The site on this target, an HTH crp-type domain-containing protein, is a stretch of helices and a loop where oily side chains lie among polar groups and exposed backbone. A binder has to cover the nonpolar surface closely while compensating any polar group that it takes out of water.

The target sequence is: MVGTAKDEDIAADLIRTVSRHSLAYMLCAASEMFRHYDFDPLDLMIIHAVLNANVLKIMKNPELDRQFGSIQAVEPDKIKQGVSRAALSRFFGLPIETVRRRADRLKKQGIFRETDQGLIVTEANQFKFGNNHELQRTNMLLVRKFLRDLTEAGVELPGGI

The starting design, a 63-residue minibinder with three helices, is: MRRLRFRFRGMTLRDVLRVLEEEQEAFARAARTTKNPGTSAFYRFLYFFNQNLIDEVRRILEE

Modelled complex:
């Protein structure tokens, strides 16, 4: 039990503390998103999954990520990677007809558009869901609170926050 | 190495990143294996928000 057992106990306690605060962040962030939009939560999850899939190639390319990383940047529809309803069904574990019905409704609302490769969130809706400055600002405050709470619990941060 | 002295080390931000990355993998796995569609979607939401924490911690560690 010399040193090593105590180190494992300390690490386990700190890991549990990290998990408690990360969960608190996630619940608060999700709550703020649901309150901000007047949409069914499952529809919001589908919208954000499509947004994320649309920019996966951009996120994996540092030069493109830098070009479109600004809060003011709006990715053109032509560089977005579409995502199929089958991919969404697999991603969420949802029946394919559930995804089809919800996606078709969101298309009718103008939130989604169909491409050869599947669904994209249209440019007109990207600021509403993807580049929402109010939610992005709130998220930054919640992330900073998460880091502050960890510092108060004893986590060492480089350069301080 | 002055880089790592694990014997008396409290959790560093790099250790936090490791925990967040392990949680990210667990969320992805839970989303894939869970039979309930609502529960699966919830794990994907946790994955989505946890990525925000990972991205910010990585940004800080790079600066």
């Amino acid at each position: 039990m010399v040193g090593t057992a105590k180190d494992e106990d300390i690490a386990a306690d700190l890991i549990r503390t990290v998990s408690r605060h990360s969960l608190a962040y996630m619940l608060c962030a999700a709550s703020e998103m649901f309150r901000h939009y007047d949409f069914d939560p499952l529809d919001l999850m589908i919208i954000h999954a499509v947004l994320n899939a649309n920019v996966l190639k951009i996120m994996k390319n540092p030069e493109l990520d830098r070009q479109f990383g600004s809060i003011q940047a709006v990715e053109p529809d032509k560089i977005k990677q579409g995502v199929s309803r089958a991919a969404l069904s697999r991603f969420f574990g949802l029946p394919i007809e559930t995804v089809r019905r919800r996606a078709d409704r969101l298309k009718k609302q103008g939130i989604f558009r169909e491409t050869d490769q599947g669904l994209i969130v249209t440019e007109a809706n990207q600021f509403k869901f993807g580049n929402n400055h109010e939610l992005q600002r709130t998220n930054m405050l919640l992330v900073r609170k998460f880091l502050r709470d960890l510092t108060e619990a004893g986590v060492e941060l480089p350069g301080g926050i | 190495m002055r880089r790592l002295r694990f014997r008396f080390r409290g959790m560093t931000l790099r250790d936090v990143l490791r925990v967040l990355e392990e949680e990210q993998e667990a969320f992805a796995r839970a989303a894939r294996t869970t039979k309930n569609p609502g529960t699966s979607a919830f794990y994907r939401f946790l994955y989505f928000f946890n990525q925000n924490l990972i991205d910010e911690v990585r940004r800080i560690l790079e600066e």

All structures here, and all gains, losses and ties in binding, are computed rather than measured. Each mutant is made from, and compared with, the working design, meaning the best one so far. Target residues are labelled as such, and all others belong to the binder.

For binding to the target, F49A is predicted to be detrimental. F49, on helix 3, lies against target M26, A29, A30 and M33, whereas alanine reaches only target M26. R44 also loses its hydrogen bond to the backbone of target F91. A methyl group is probably too small to cover this nonpolar patch, and the starting design stays.

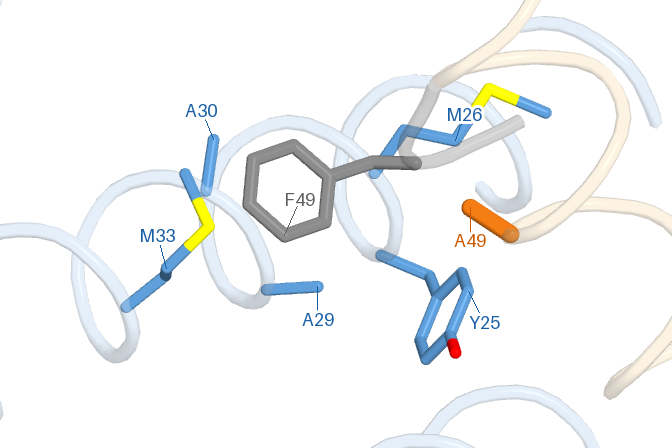
F49A beside target M26, A29, A30 and M33, with the old side chain in gray, the new one in orange and target residues in blue. Each close-up shows one of several predicted models, with close polar atoms joined by dashes; only those that persist from model to model count as bonds in the text.

For the F45M mutant, we'd expect binding to be stronger than the working design's. This helix 3 position keeps its contacts with target F34 and M45 and exchanges target M33 for target A30. Elsewhere, A41 meets target L42, and binder N52 forms a hydrogen bond to target N139. Flexible methionine may fit this surface better than a rigid ring. F45M is carried forward.

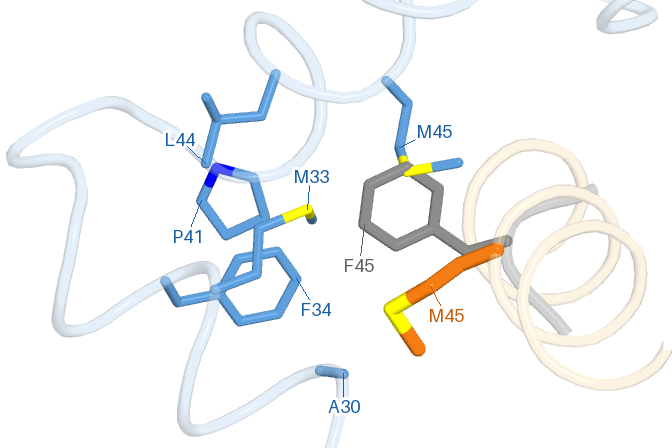
F45M with target A30, M33, F34 and M45.

Under F48L and F49E, the predicted affinity moves downward. F48, also on helix 3, rests on target M45 and F91, while leucine only grazes target A49. E49 keeps target M26 and A29 but loses target Y25, A30 and M33. Both the smaller side chain and a charge against nonpolar surface are plausible costs, and neither edit is kept.

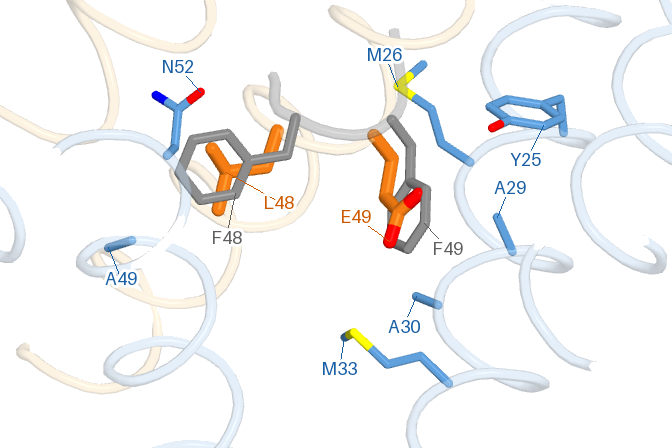
F48L and F49E with target M26, A29, M33 and A49.

V57F is predicted to be strongly detrimental to binding. V57, late in helix 3, makes only marginal contact with target L147. The mutant cannot be placed on the target with confidence, so there are no new contacts to interpret. The ring may simply lack room, either at the interface or within the binder. Valine stays.

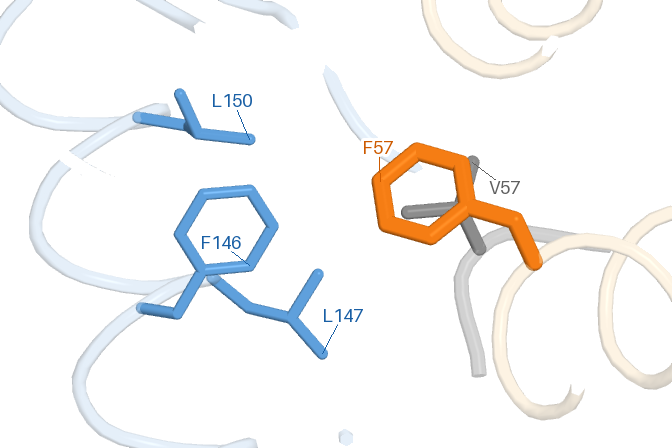
V57F near target F146, L147 and L150.

With R5N and P37S, we'd expect binding on par with the working design's. On helix 1, R5 touches target G154, and asparagine finds no lasting partner. At the start of helix 3, serine meets target L94 as proline does. The lost contacts, including A41 with target L42, appear to matter little here. The edits are not adopted.

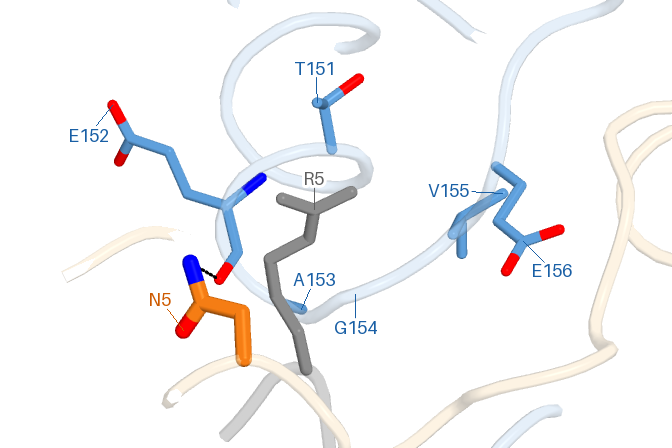
R5N beside target E152, A153 and G154.

The modelled affinity falls under F8Y and L13Q. In the first loop, Y8 gains hydrogen bonds to target D13 and the backbone of target G154. On helix 2, however, Q13 only brushes target L157 and P158, which leucine packs against, and the backbone hydrogen bond between M11 and target E156 disappears. The new polar contacts seem not to repay a looser hold on the target's loop, and both edits are dropped.

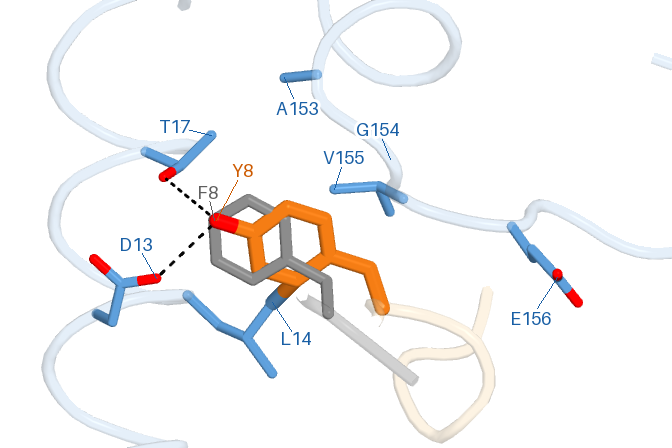
F8Y with target D13, L14, T17 and G154.

Together, S40Q and M45I are computed to be detrimental to binding. Glutamine moves the hydrogen bond of position 40 from the backbone of target F92 to that of target G93. Isoleucine retains target M45 but loses target A30 and F34, perhaps because it is shorter than methionine and branches near the backbone. The effects cannot be separated, and the working design is unchanged.

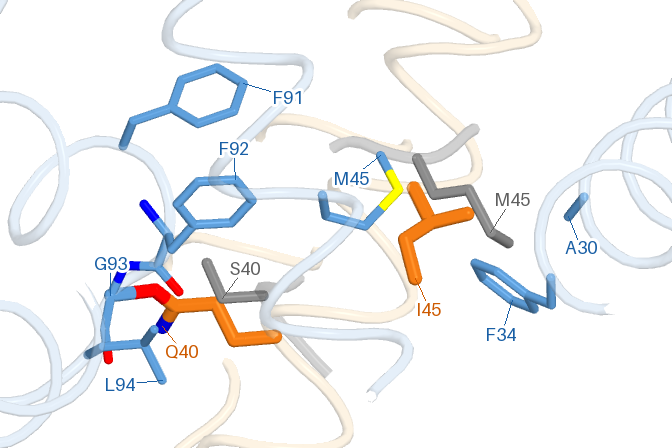
S40Q and M45I with target A30, F34, M45, F92 and G93.

For the mutant carrying A41L and N50L, we'd expect stronger binding than the working design's. L41 keeps target L42 and extends to target F92. L50 lies on target M26 as asparagine does, but without holding a polar amide against methionine. The added nonpolar surface on helix 3 apparently outweighs the loss of the hydrogen bond from S40 to target F92. Neither edit can be credited alone, and both are carried forward.

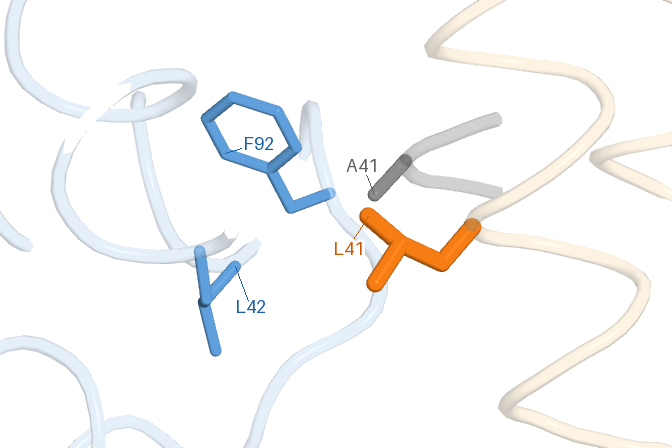
A41L with target L42 and F92.

Under R44F and F49M, the predicted affinity moves upward. F44 packs against target F91 and F92, as arginine does, but offers these rings an uncharged aromatic partner. Arginine's hydrogen bond to the backbone of target F91 is lost, and R32 on helix 2 now supplies one. M49 still covers target M26, A29, A30 and M33, though no longer target M45, and F42 gains target L27. The improvement belongs to the pair, and both enter the working design.

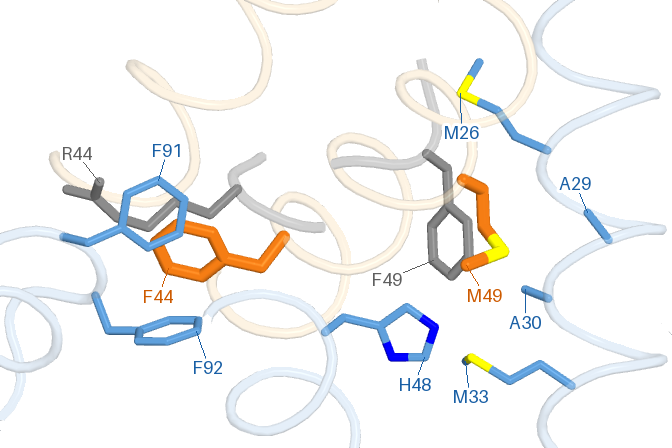
R44F and F49M with target M26, A29, A30, M33, F91 and F92.

For binding, the combination of F6S and M49I is predicted to be detrimental. Isoleucine touches the same target residues as methionine, so its contacts do not explain the result. On helix 1, serine gives up a faint contact with target G154, and nearby F8 loses target D13, T17 and V155. F6 may help to position that loop, although branching at position 49 could also contribute. Neither edit is retained.

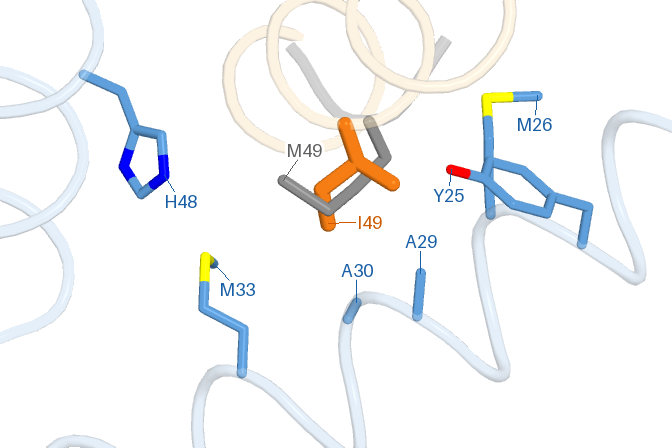
M49I with target M26, A29, A30 and M33.

The mutant with F27L and K35P is expected to bind about as well as the working design. Leucine on helix 2 makes less contact with target M26 than the ring does, and loop position 35 has no persistent target partner as either lysine or proline. This suggests that both positions are peripheral. The working design keeps F27 and K35.

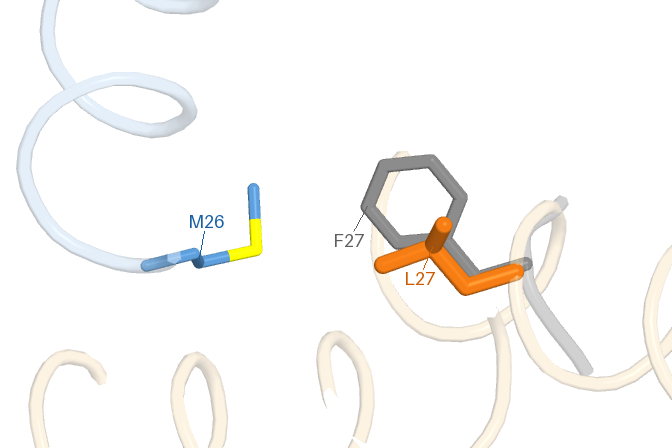
F27L beside target M26.

With L4Q and F44M, the computed affinity declines. Glutamine on helix 1 loses leucine's light contacts with target E152, A153 and G154. M44 leaves target F91 and F92 without settling elsewhere, and the R32 hydrogen bond to target F91 is lost. Removal of the ring is a plausible cause, though it is not isolated. Both edits are set aside.

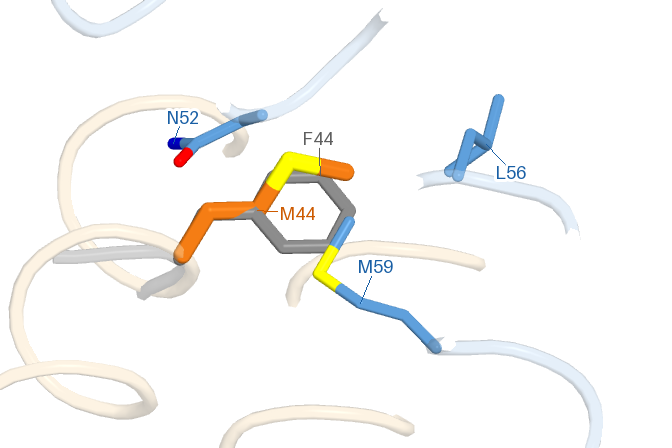
F44M with target N52, L56 and M59, the old binder laid onto the new pose.

L46S with Q51E is modelled as detrimental to binding. Serine scarcely reaches target M26, which leucine covers, and glutamate loses glutamine's slight contact with target N52. Along the same helix, F48 loses target H48 and L53 loses target S22. Reduced nonpolar cover of target M26 may account for part of the decline. The pair is discarded.

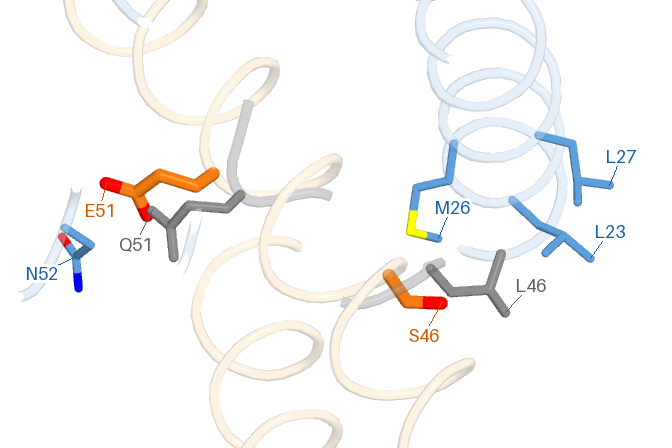
L46S and Q51E with target L23, M26, L27 and N52.

For the L41F and M45R mutant, we'd expect much weaker binding than the working design's. Position 41 moves from target P41, L42 and M45 to target H48, A49 and F91. R45 also lies against target H48, abandoning target A30 and F34. A charge probably suits that nonpolar recess poorly, and the bulkier ring at 41 may add to the disruption. Neither edit is kept.

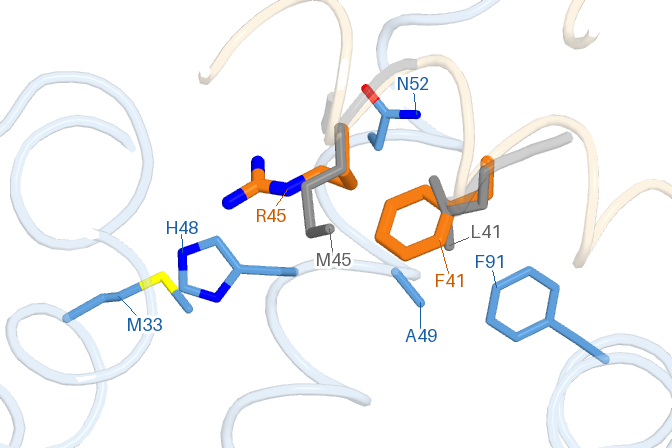
L41F and M45R with target M33, H48, A49 and F91, the old binder laid onto the new pose.

Under M49W, the predicted affinity moves sharply downward. Tryptophan still contacts target M26, A29, A30 and M33, but the binder shifts on the target. L41 loses target L42, F42 loses target L27, and R32 loses its hydrogen bond to target F91. The patch appears to accept so large a ring only at the expense of packing elsewhere. M49 stays.

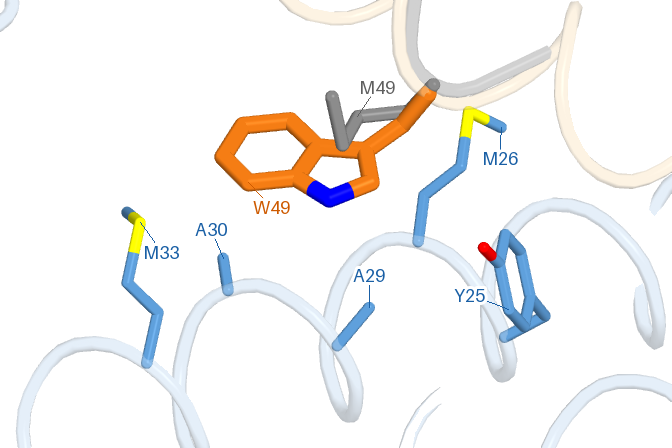
M49W with target M26, A29, A30 and M33, the old binder laid onto the new pose.

For binding to the target, F27L with F44L is predicted to be detrimental. L27 again only skims target M26. L44 still meets target F91 and F92, yet R32 and Y47 lose target F91, and F48 loses target F92. Because F27L is neutral alongside K35P, F44L is the likelier cause, and the ring may help to organize its neighbours. The working design is unchanged.

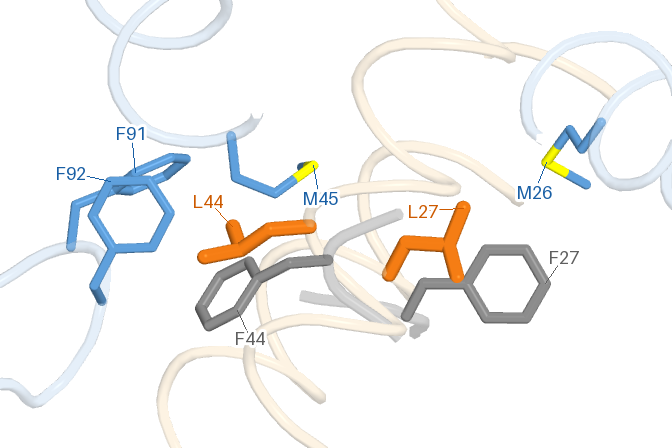
F27L and F44L with target M26, M45, F91 and F92.

With L50Y and I60F, we'd expect binding to be far weaker than the working design's. Y50 keeps target M26 and adds a hydrogen bond to target S22, while F60 presses on target L147 and P158, which isoleucine only grazes. The binder shifts, however, breaking the salt bridge from R7 to target D13 and parting F8 from target D13 and L14. The larger side chains seem to gain local contact at a cost to the overall fit, and both are dropped.

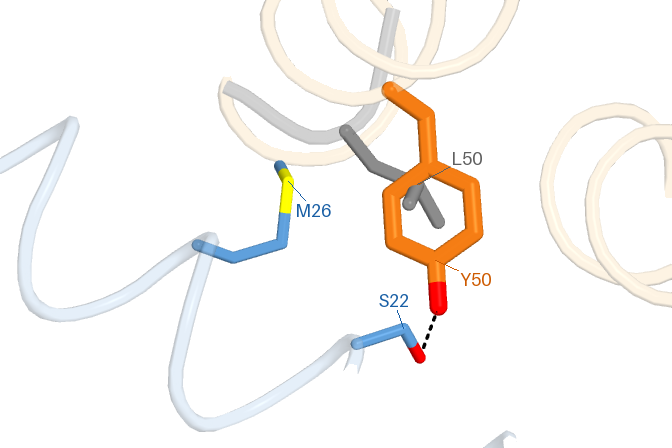
L50Y with target S22 and M26.

Under M11Y, the modelled affinity hardly moves. This loop position keeps its packing against target I10 and L14. Tyrosine adds hydrogen bonds to the backbone of target K6 and A11, but the backbone bond to target E156 is no longer present. Gain and loss may roughly cancel, and M11 is retained.

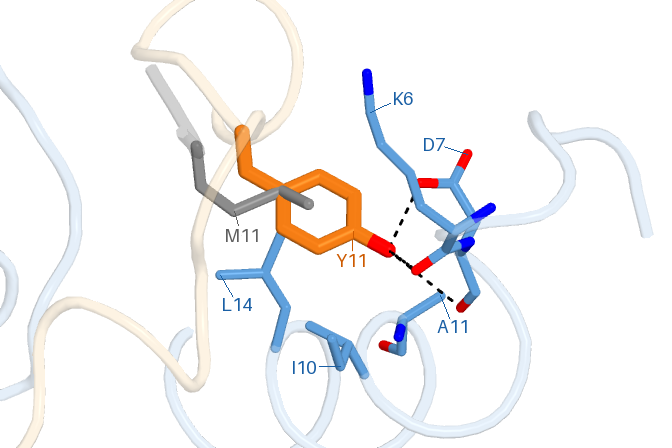
M11Y with target K6, I10, A11 and L14.

F6Y combined with F44I is predicted to be detrimental to binding. Y6 loses the faint contact with target G154. I44 keeps target F92 but not target F91, which also loses its hydrogen bond from R32, and F48 parts from target H48 and N52. This is consistent with a preference for a ring at 44, although F6Y may share the cost. Neither edit is adopted.

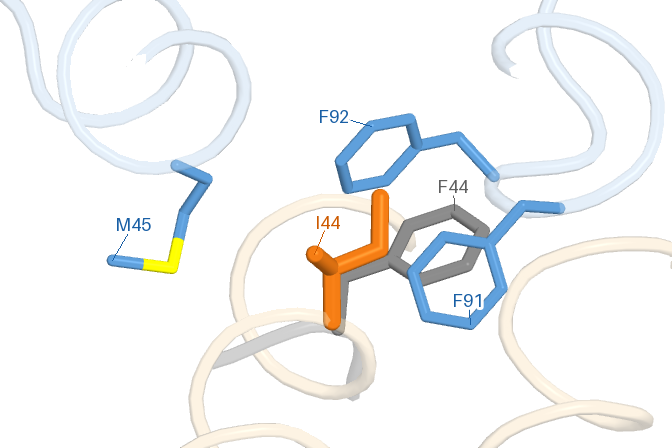
F44I with target M45, F91 and F92.

The best design overall carries A41L, R44F, M45 in place of F45, F49M and N50L, all on helix 3. It is predicted to bind far better than the starting design, and its interface is modelled with confidence.

Its sequence is: MRRLRFRFRGMTLRDVLRVLEEEQEAFARAARTTKNPGTSLFYFMLYFMLQNLIDEVRRILEE

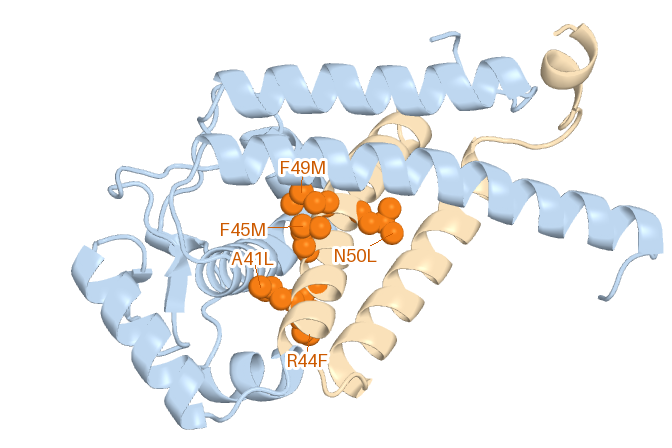
The whole final complex, with the target in pale blue, the binder in pale orange and the side chains that differ from the start as orange spheres.

The predictions favor a binder whose helix 3 presents a continuous nonpolar face of well-matched side chains. Methionine suits position 45, against target A30 and F34, and is the only gain shown by a single edit. Position 49, over target M26, A29, A30 and M33, accepts methionine or phenylalanine, with alanine apparently too small and tryptophan too large. Paired edits point to phenylalanine at 44 against target F91 and F92, leucine at 41 beside target L42, and leucines at 46 and 50 on target M26. They also support keeping the ring at 48.

Away from that helix, the favored designs keep F8 near target D13 and L14, and L13 on the target's loop, with backbone hydrogen bonds to target E156. The predictions argue against a ring at 57 and, with the uncertainty of paired edits, against charge or branching near the backbone at 45 and 49, and against added aromatic bulk at 41, 50 and 60. They give little reason to add a hydrogen bond when it costs existing packing or backbone pairing.